# Mutants of a minibinder against S-adenosylmethionine decarboxylase proenzyme

The target was the S-adenosylmethionine decarboxylase proenzyme from Nitrososphaerota, the precursor of an enzyme of polyamine synthesis.

Target sequence: MVWHHLMLDLYGCKLETLGDKSLARRIFKDLSRIIDLRMITEPVIIYYSGERDSSSGEGVSGFVIVAESHLSIHTDLRTNFASIDVYSCKEFDAEVVERYLIKVFGAERVERRFFLRGLKRSEVKSEVERQ

Starting binder, 94 residues: QGLMGQVNRVLRAAFRQAFSLIERFLEANPEVAEDEEISIDEFFRKVRAGLPEDDQLFFDFFKEELKRRIPQFAPGEGVMPLVRQAIAELRAEQ

The predicted pose of the binder on its target:
């Protein structure tokens, strides 16, 4: 088993979407449906306003466990930015996830990174075959 | 191959969940289920209006994905035969 790790950085997001904890909860529910993994915990979602530490910014931070995987969201109201992780133990359609998140946040620009993780776990058989 | 054959395998579970929302709506609204002339836009508007708030974003996204992936839904005329066919195909896969 390998993990599929999609990382999305969304720029130019609509401000009204970035501070809404109930929206973040709905996004976790929707993403779990899109990637076909059940949330096995309640999402942890907080609103943070770092008065003393301006480098921390202001926004919503949240995550949820979906089987052997997770979803996370972090927003920054000061820069109209949202950062999303989709870390999945099963294959999913990264384009659909991206389109959903662009729609929900009204993002103007997206930076996407994708990696397969745990590859060395799979290589145990490959090392035997090479030897 | 059918209508659902136009949706890749990794997404069919999401489509199944979306059509289950439609099924519940139709069970509660038989007059809509009998409307053979209802357009896709009017149908989706009615279904959406009856959904809990926390399902509305998913349903809106589903409508867009449905039209993109299953061209038969794009014209928007007389949608109910297509809805019934999609539901039947998804049930047969379970």
């Amino acid at each position: 088993m390998v993990w599929h790790h999609l990382m999305l950085d969304l720029y130019g997001c609509k401000l009204e979407t970035l501070g809404d904890k109930s929206l973040a909860r709905r996004i976790f529910k929707d993403l779990s449906r899109i990637i076909d993994l059940r949330m096995i915990t309640e999402p942890v979602i907080i609103y943070y306003s770092g008065e003393r530490d301006s480098s921390s910014g202001e926004g919503v931070s949240g995550f949820v466990i979906v089987a052997e995987s997770h979803l996370s969201i972090h927003t920054d109201l000061r820069t109209n930015f949202a950062s999303i992780d989709v870390y999945s133990c099963k294959e999913f359609d990264a384009e659909v996830v991206e389109r959903y998140l662009i729609k929900v946040f009204g993002a103007e620009r997206v930076e996407r990174r994708f990696f397969l993780r745990g590859l060395k776990r799979s290589e145990v058989k490959s090392e035997v075959e090479r030897q | 191959q059918g209508l659902m054959g136009q949706v890749n395998r990794v997404l069919r579970a999401a489509f199944r969940q979306a059509f289950s929302l439609i099924e519940r709506f139709l069970e509660a609204n038989p007059e809509v289920a009998e409307d053979e002339e209802i357009s896709i836009d009017e149908f989706f508007r009615k279904v959406r209006a009856g959904l809990p708030e926390d399902d509305q974003l998913f349903f809106d996204f589903f409508k867009e994905e449905l039209k993109r992936r299953i061209p038969q839904f794009a014209p928007g005329e007389g949608v109910m035969p297509l809805v019934r066919q999609a539901i039947a195909e998804l049930r047969a896969e379970q």

The site on the target was mostly helical. It included basic R26, K29, R33, R99 and K103, acidic D30, and the largely nonpolar I34, V96 and Y100, with D36, E91, F92 and D93 in loops. The binder faced it mainly with helices 1 and 4.

All structures and effects on binding were computed with a model rather than measured. Each mutant was made from the best design so far, called the baseline, and compared with it. All mutations were in the binder.

## D54Q and F61E

On helix 4, D54 formed a salt bridge with target K29, and F61 lay against target I34, V96, R99 and Y100. Together, D54Q and F61E were predicted to hurt binding greatly. The mutant could not be placed reliably on the target. Putting a carboxylate into a mostly nonpolar patch was probably costly, but the lost charge at 54 may also have mattered.

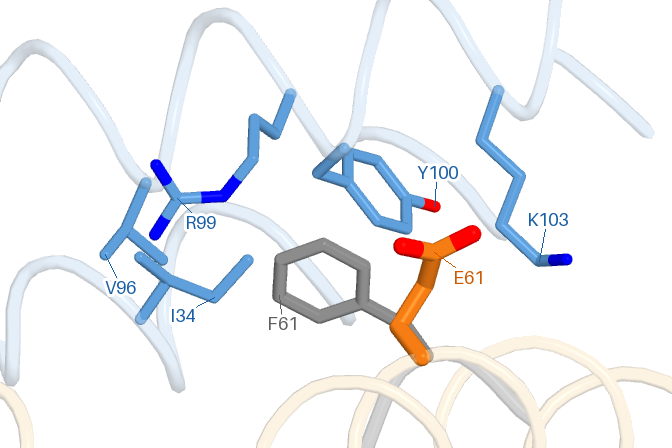
F61E overlaid on the baseline's pose near target I34, V96, R99 and Y100, with the old side chain gray, the new one orange and target residues blue. Only one of the repeated predictions is pictured each time, with dashes for its possible hydrogen bonds; the text goes by what most predictions agree on, which may be fewer bonds.

## E53D and F58L

On helix 4, E53 paired with target R26, while F58 rested on target D30 and R33. Relative to the baseline, E53D with F58L sharply lowered predicted affinity. D53 only grazed R26. L58 kept the ring's partners and added target I34, and binder L57 met R26. The shorter acid probably lacked reach, though its effect could not be separated from losing the ring.

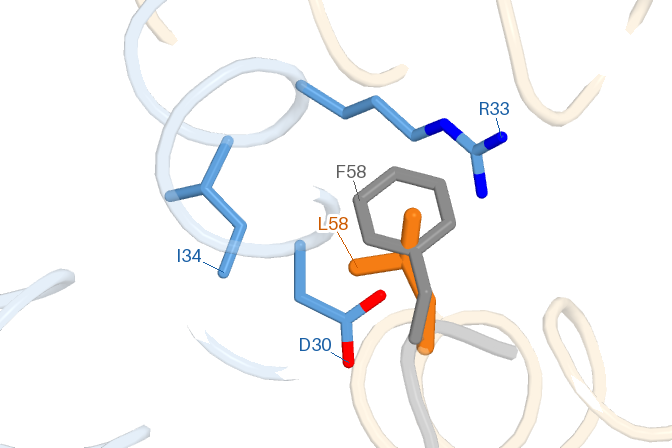
F58L beside target D30, R33 and I34.

## E65D

E65, on helix 4, made a salt bridge with target R99. The expected effect of E65D was much weaker binding, and no dependable bound structure emerged. Aspartate keeps the charge but is a methylene shorter, suggesting that the carboxylate's placement mattered.

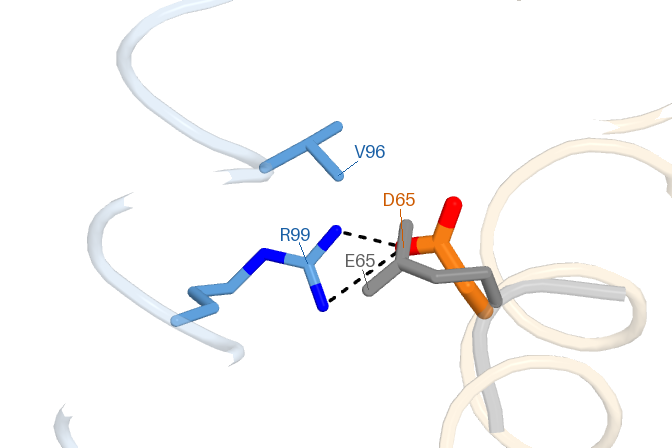
E65D beside target V96 and R99.

## R68K

R68, on helix 4, leaned against target R99 despite their shared positive charge. R68K destabilized the modelled complex. K68 stayed near R99 without packing against it, and binder D54 and F61 lost their contacts with target K29 and R99, respectively. Arginine's flat guanidinium group can stack on another, which may have offset a repulsion that lysine still felt.

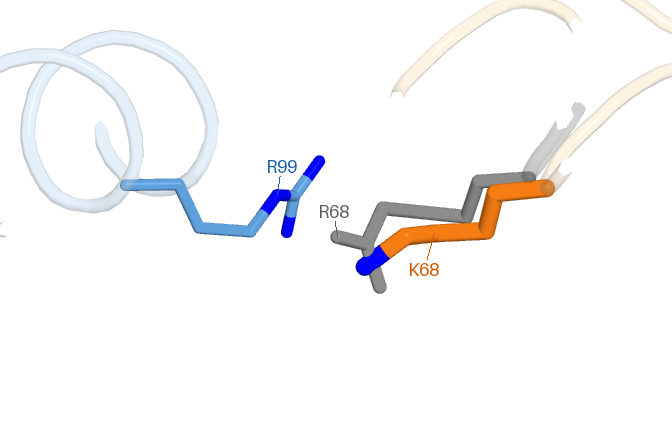
R68K beside target R99.

## D55N and F61Y

D55, on helix 4, bridged to target K29 and R33, and F61 occupied the patch around target I34 and V96. D55N with F61Y was predicted to harm binding severely, leaving the binder's placement uncertain. Neutralizing the acid or burying a new hydroxyl could each explain this, and neither was tested alone.

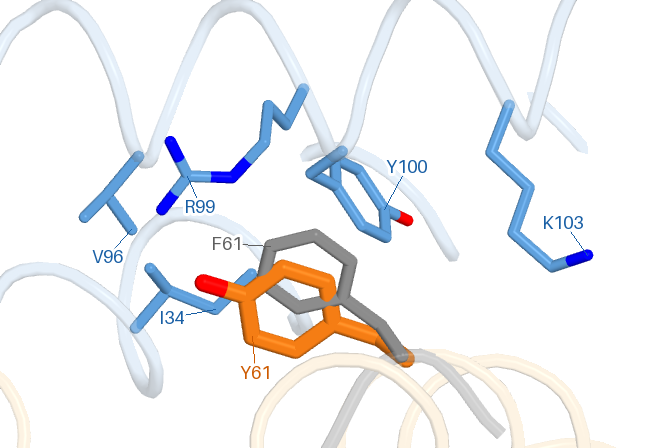
F61Y among target I34, V96, R99, Y100 and K103.

## E53R

E53R reversed the charge that paired with target R26. Predicted affinity fell far below the baseline. R53 sat close to R26, where repulsion probably disturbed helix 4. Binder L57 and F58 gained target R26 and I34, respectively, while D54 lost target K29, F58 lost D30 and F61 lost R99.

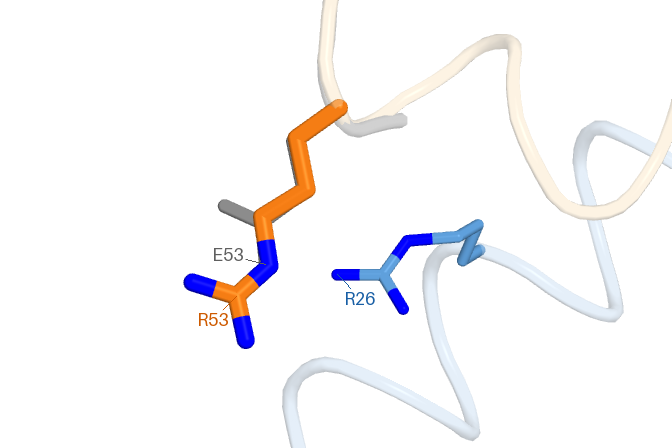
E53R beside target R26.

## F58Y

F58Y added a hydroxyl to the ring lying on target D30 and R33. The computed effect was much weaker binding. Y58 kept those contacts and reached target I34, but binder N8 lost its hydrogen bond to target D93. The local contacts did not explain so large a drop, though the hydroxyl may have been hard to accommodate.

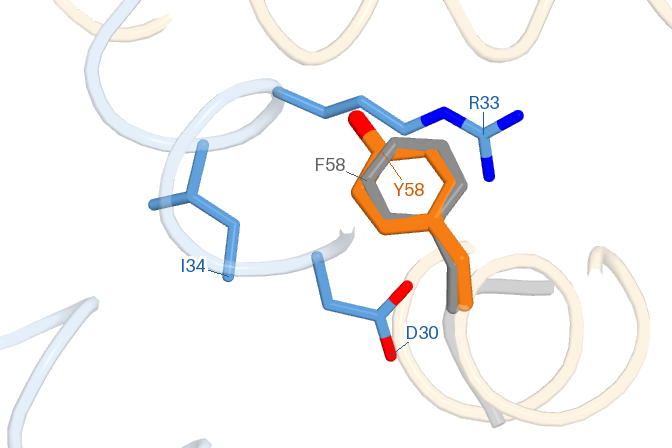
F58Y beside target D30, R33 and I34.

## E65V

E65V replaced the acid paired with target R99 by a short, branched, nonpolar residue. It strongly destabilized the predicted complex, and no trustworthy arrangement was found. Taken with E65D, this suggested that the position needed both negative charge and length.

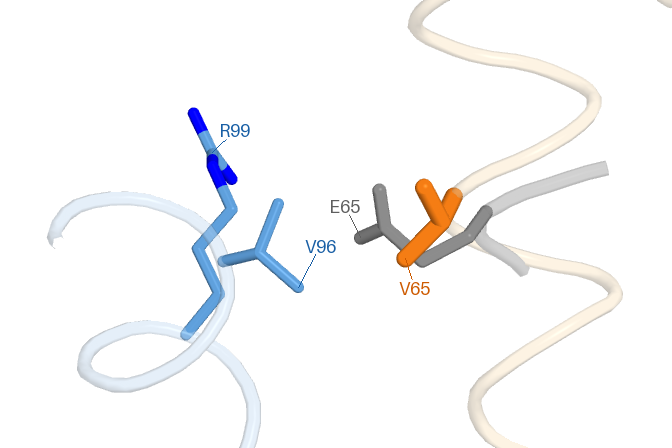
E65V beside target V96 and R99.

## E53Y

E53Y put a neutral aromatic ring in place of the acid bridging to target R26. It hurt modelled binding badly. Y53 lay against R26, and binder F58 traded target D30 for I34. Resting against the arginine seemed a poor substitute for a salt bridge, which every replacement at 53 had lost.

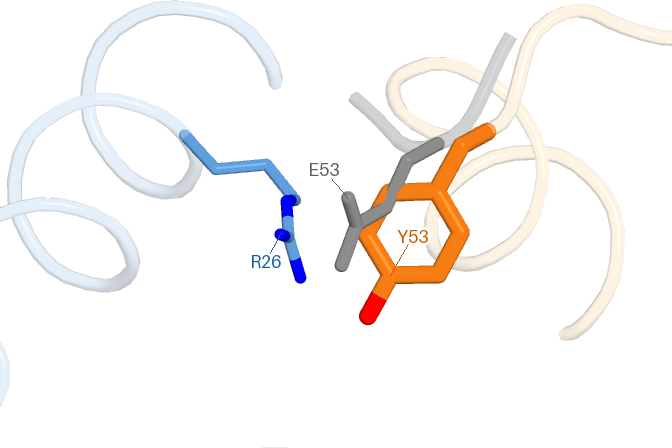
E53Y beside target R26.

## E64D

E64, on helix 4, lay along target K103 and formed a salt bridge with it. Compared with the baseline, E64D lowered predicted affinity steeply, and the model gave no reliable bound arrangement. As at position 65, keeping the charge was not enough. Glutamate's extra methylene probably let it both reach the lysine's amino group and rest against its hydrocarbon chain.

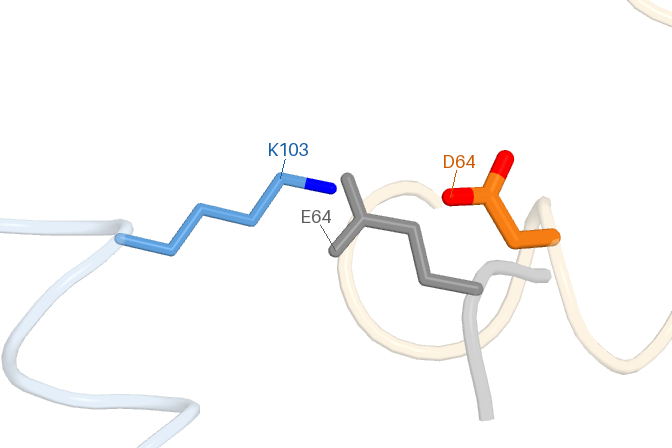
E64D beside target K103.

## A14F

A14, on helix 1, only brushed target R33 and I34. The expected effect of A14F was much stronger binding, and this mutant replaced the starting design as the baseline. F14 settled onto I34, probably burying nonpolar surface in space that alanine had left open. Elsewhere, binder R9 gained a salt bridge with target E91, while N8 lost its hydrogen bond to target D93 and L11 left target V96.

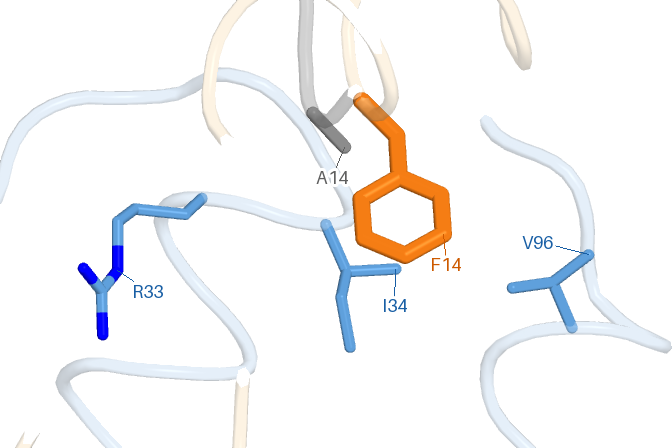
A14F beside target R33, I34 and V96.

## L21G

L21, further along helix 1, made only glancing contact with target R33. L21G greatly destabilized the modelled complex, and the binder's position became uncertain. So small a contact could hardly account for the loss. Glycine is a poor helix former, and removing the leucine may also have loosened the binder's own packing.

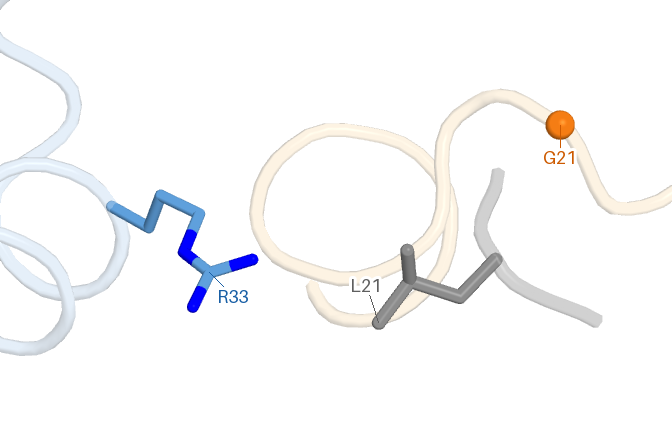
L21G overlaid on the baseline's pose near target R33.

## L57I

L57, on helix 4, rested against target V104. L57I was predicted to leave binding about the same and was not kept. I57 lay against target R26 instead, and binder D54 gained a salt bridge to that arginine. With size and nonpolar character preserved, the mutant seemed to exchange one set of contacts for another of similar worth.

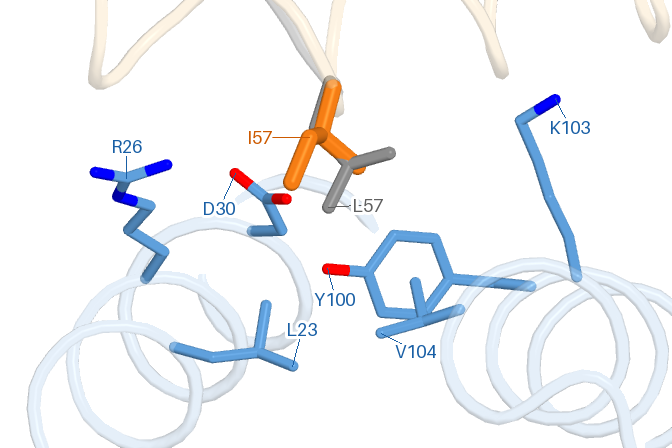
L57I among target L23, R26, D30, Y100, K103 and V104.

## N8S and A13G

N8, in a loop before helix 1, had no lasting contact with the target in this baseline, while A13, within the helix, touched target D36. Together, N8S and A13G raised predicted affinity, and both joined A14F in the baseline. S8 likewise had no regular partner, and G13 only skimmed target R33 and D36, but binder L11 regained target D93 and V96. A small adjustment of helix 1 may have seated the leucine better. Neither mutation could be credited alone.

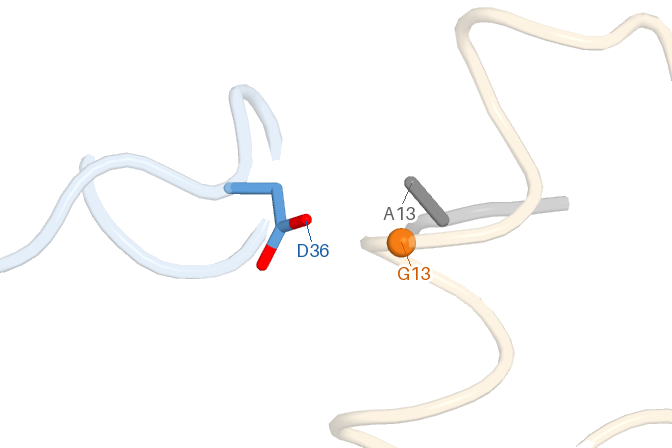
A13G beside target D36.

## K63F and R69L

On helix 4, K63 had no consistent partner on the target, and R69 sat near the similarly charged target R99. The computed effect of K63F with R69L was neither stronger nor weaker binding, so the baseline stayed. Neither new side chain engaged the target, and binder R68 stopped leaning on R99. Relief of repulsion may have balanced that loss, or both positions may simply have mattered little.

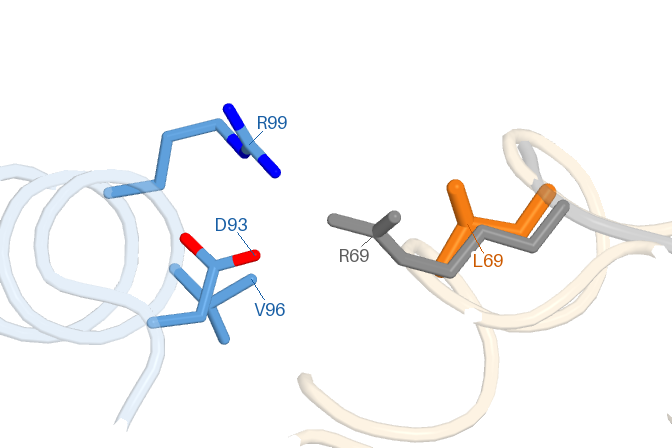
R69L near target D93, V96 and R99.

## F59I

F59 lay on helix 4 without any persistent contact with the target. F59I stabilized the predicted complex and was carried forward. I59 also stayed out of the interface, but binder F14 gained target V96. The effect was presumably indirect: changed packing within the binder may have let the ring on helix 1 cover more of the nonpolar patch.

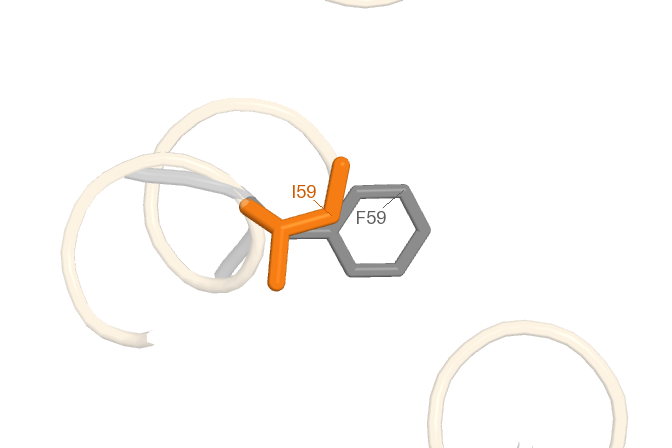
F59I, with no target residue close enough to be drawn.

## D54Y

D54Y replaced the acid bridging to target K29 with a bulky, neutral ring. It was predicted to damage binding severely, and no convincing complex was obtained. Losing a negative charge beside several basic target residues was a likely cause, perhaps with added crowding. The earlier mutant containing D54Q fitted this reading, although F61E had accompanied it.

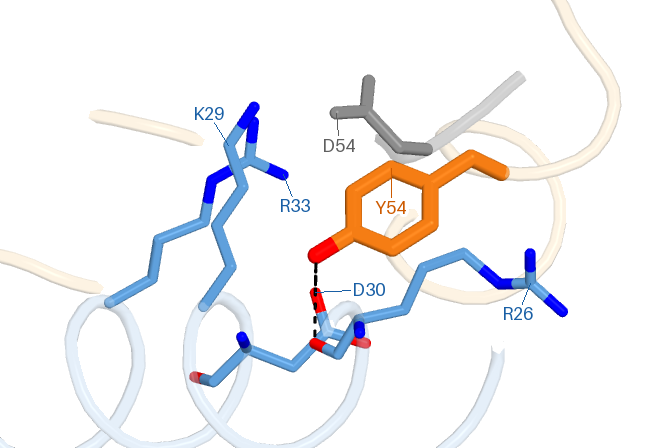
D54Y among target R26, K29, D30 and R33.

## E64Y and E65Y

E64 and E65 formed neighbouring salt bridges with target K103 and R99, respectively. E64Y with E65Y took predicted affinity far below the baseline, and the mutant could not be positioned with any certainty. Tyrosine offers length but no negative charge, so it probably could not stand in for these acids. The share of each mutation was unknown.

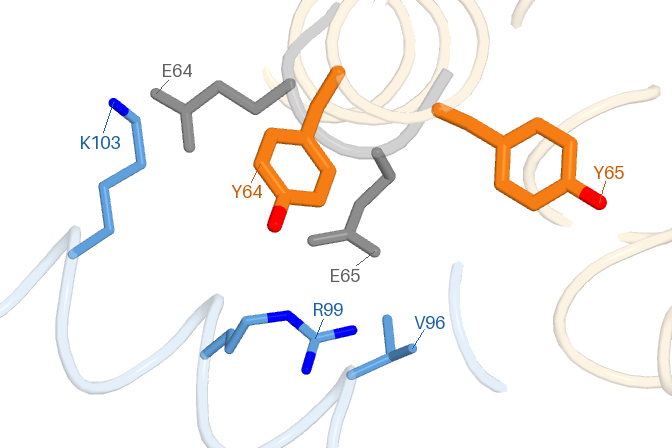
E64Y and E65Y overlaid on the baseline's pose near target V96, R99 and K103.

## Q17S

Q17, on helix 1, lay against target R33 and made a hydrogen bond to target D36. With Q17S, expected binding was essentially unchanged, and the mutation was not kept. S17 still touched R33 but lacked the hydrogen bond, and binder F14 lost target V96. The hydrogen bond may have been worth little, since water can satisfy such groups. The result also cautioned against attributing the whole benefit of F59I to the V96 contact.

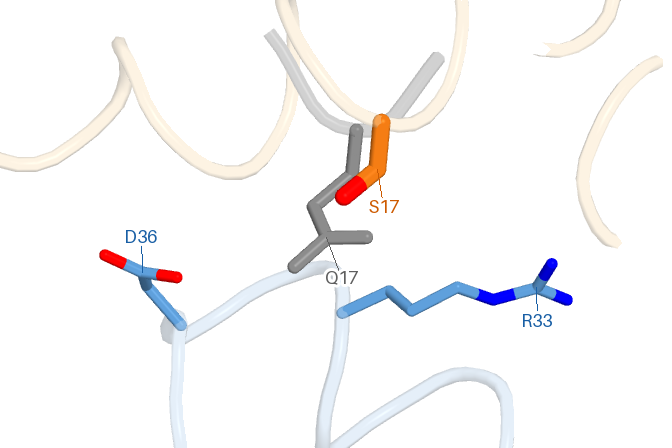
Q17S beside target R33 and D36.

## The design with N8S, A13G, A14F and F59I

The best design in the series carried N8S, A13G, A14F and F59I. It was predicted to bind far better than the start, and its interface was modelled with confidence.

Final sequence: QGLMGQVSRVLRGFFRQAFSLIERFLEANPEVAEDEEISIDEFFRKVRAGLPEDDQLFIDFFKEELKRRIPQFAPGEGVMPLVRQAIAELRAEQ

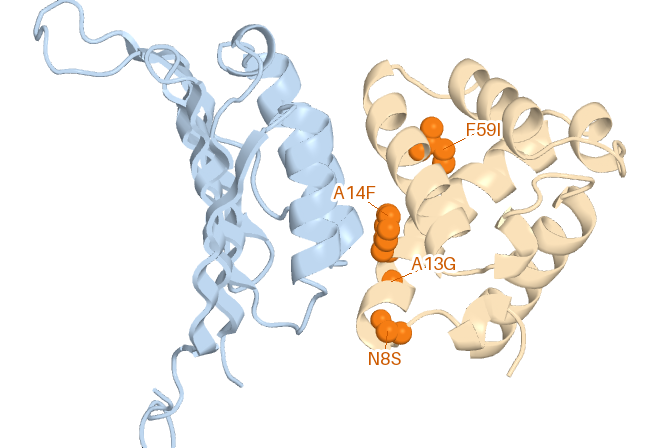
The whole final complex, with the target pale blue, the binder pale orange and the side chains that differ from the start as orange spheres.

## What the target wanted from a binder

The predictions favored a row of acids on helix 4 matched to the target's basic residues: binder E53 with target R26, D54 with K29, D55 with K29 and R33, E64 with K103, and E65 with R99. Glutamate's length appeared to matter at 64 and 65, and possibly at 53. The evidence for D55 came only from a double mutant.

They also favored phenylalanine at binder positions 14 and 61, over the nonpolar patch around target I34 and V96, and at 58, against target D30 and R33. A14F gave the largest gain, whereas F61 was only changed alongside other residues. Binder V10 and L11 extended the interface toward the target loop around D93. Arginine was preferred to lysine at 68, isoleucine to phenylalanine at 59, and S8 with G13 to the original pair. Positions 17, 57, 63 and 69 tolerated the mutations tried.

By these predictions, the changes to avoid were shortening, neutralizing or reversing the paired acids, adding polar groups at 58 and probably 61, and putting glycine at 21, where leucine seemed to matter despite hardly meeting the target.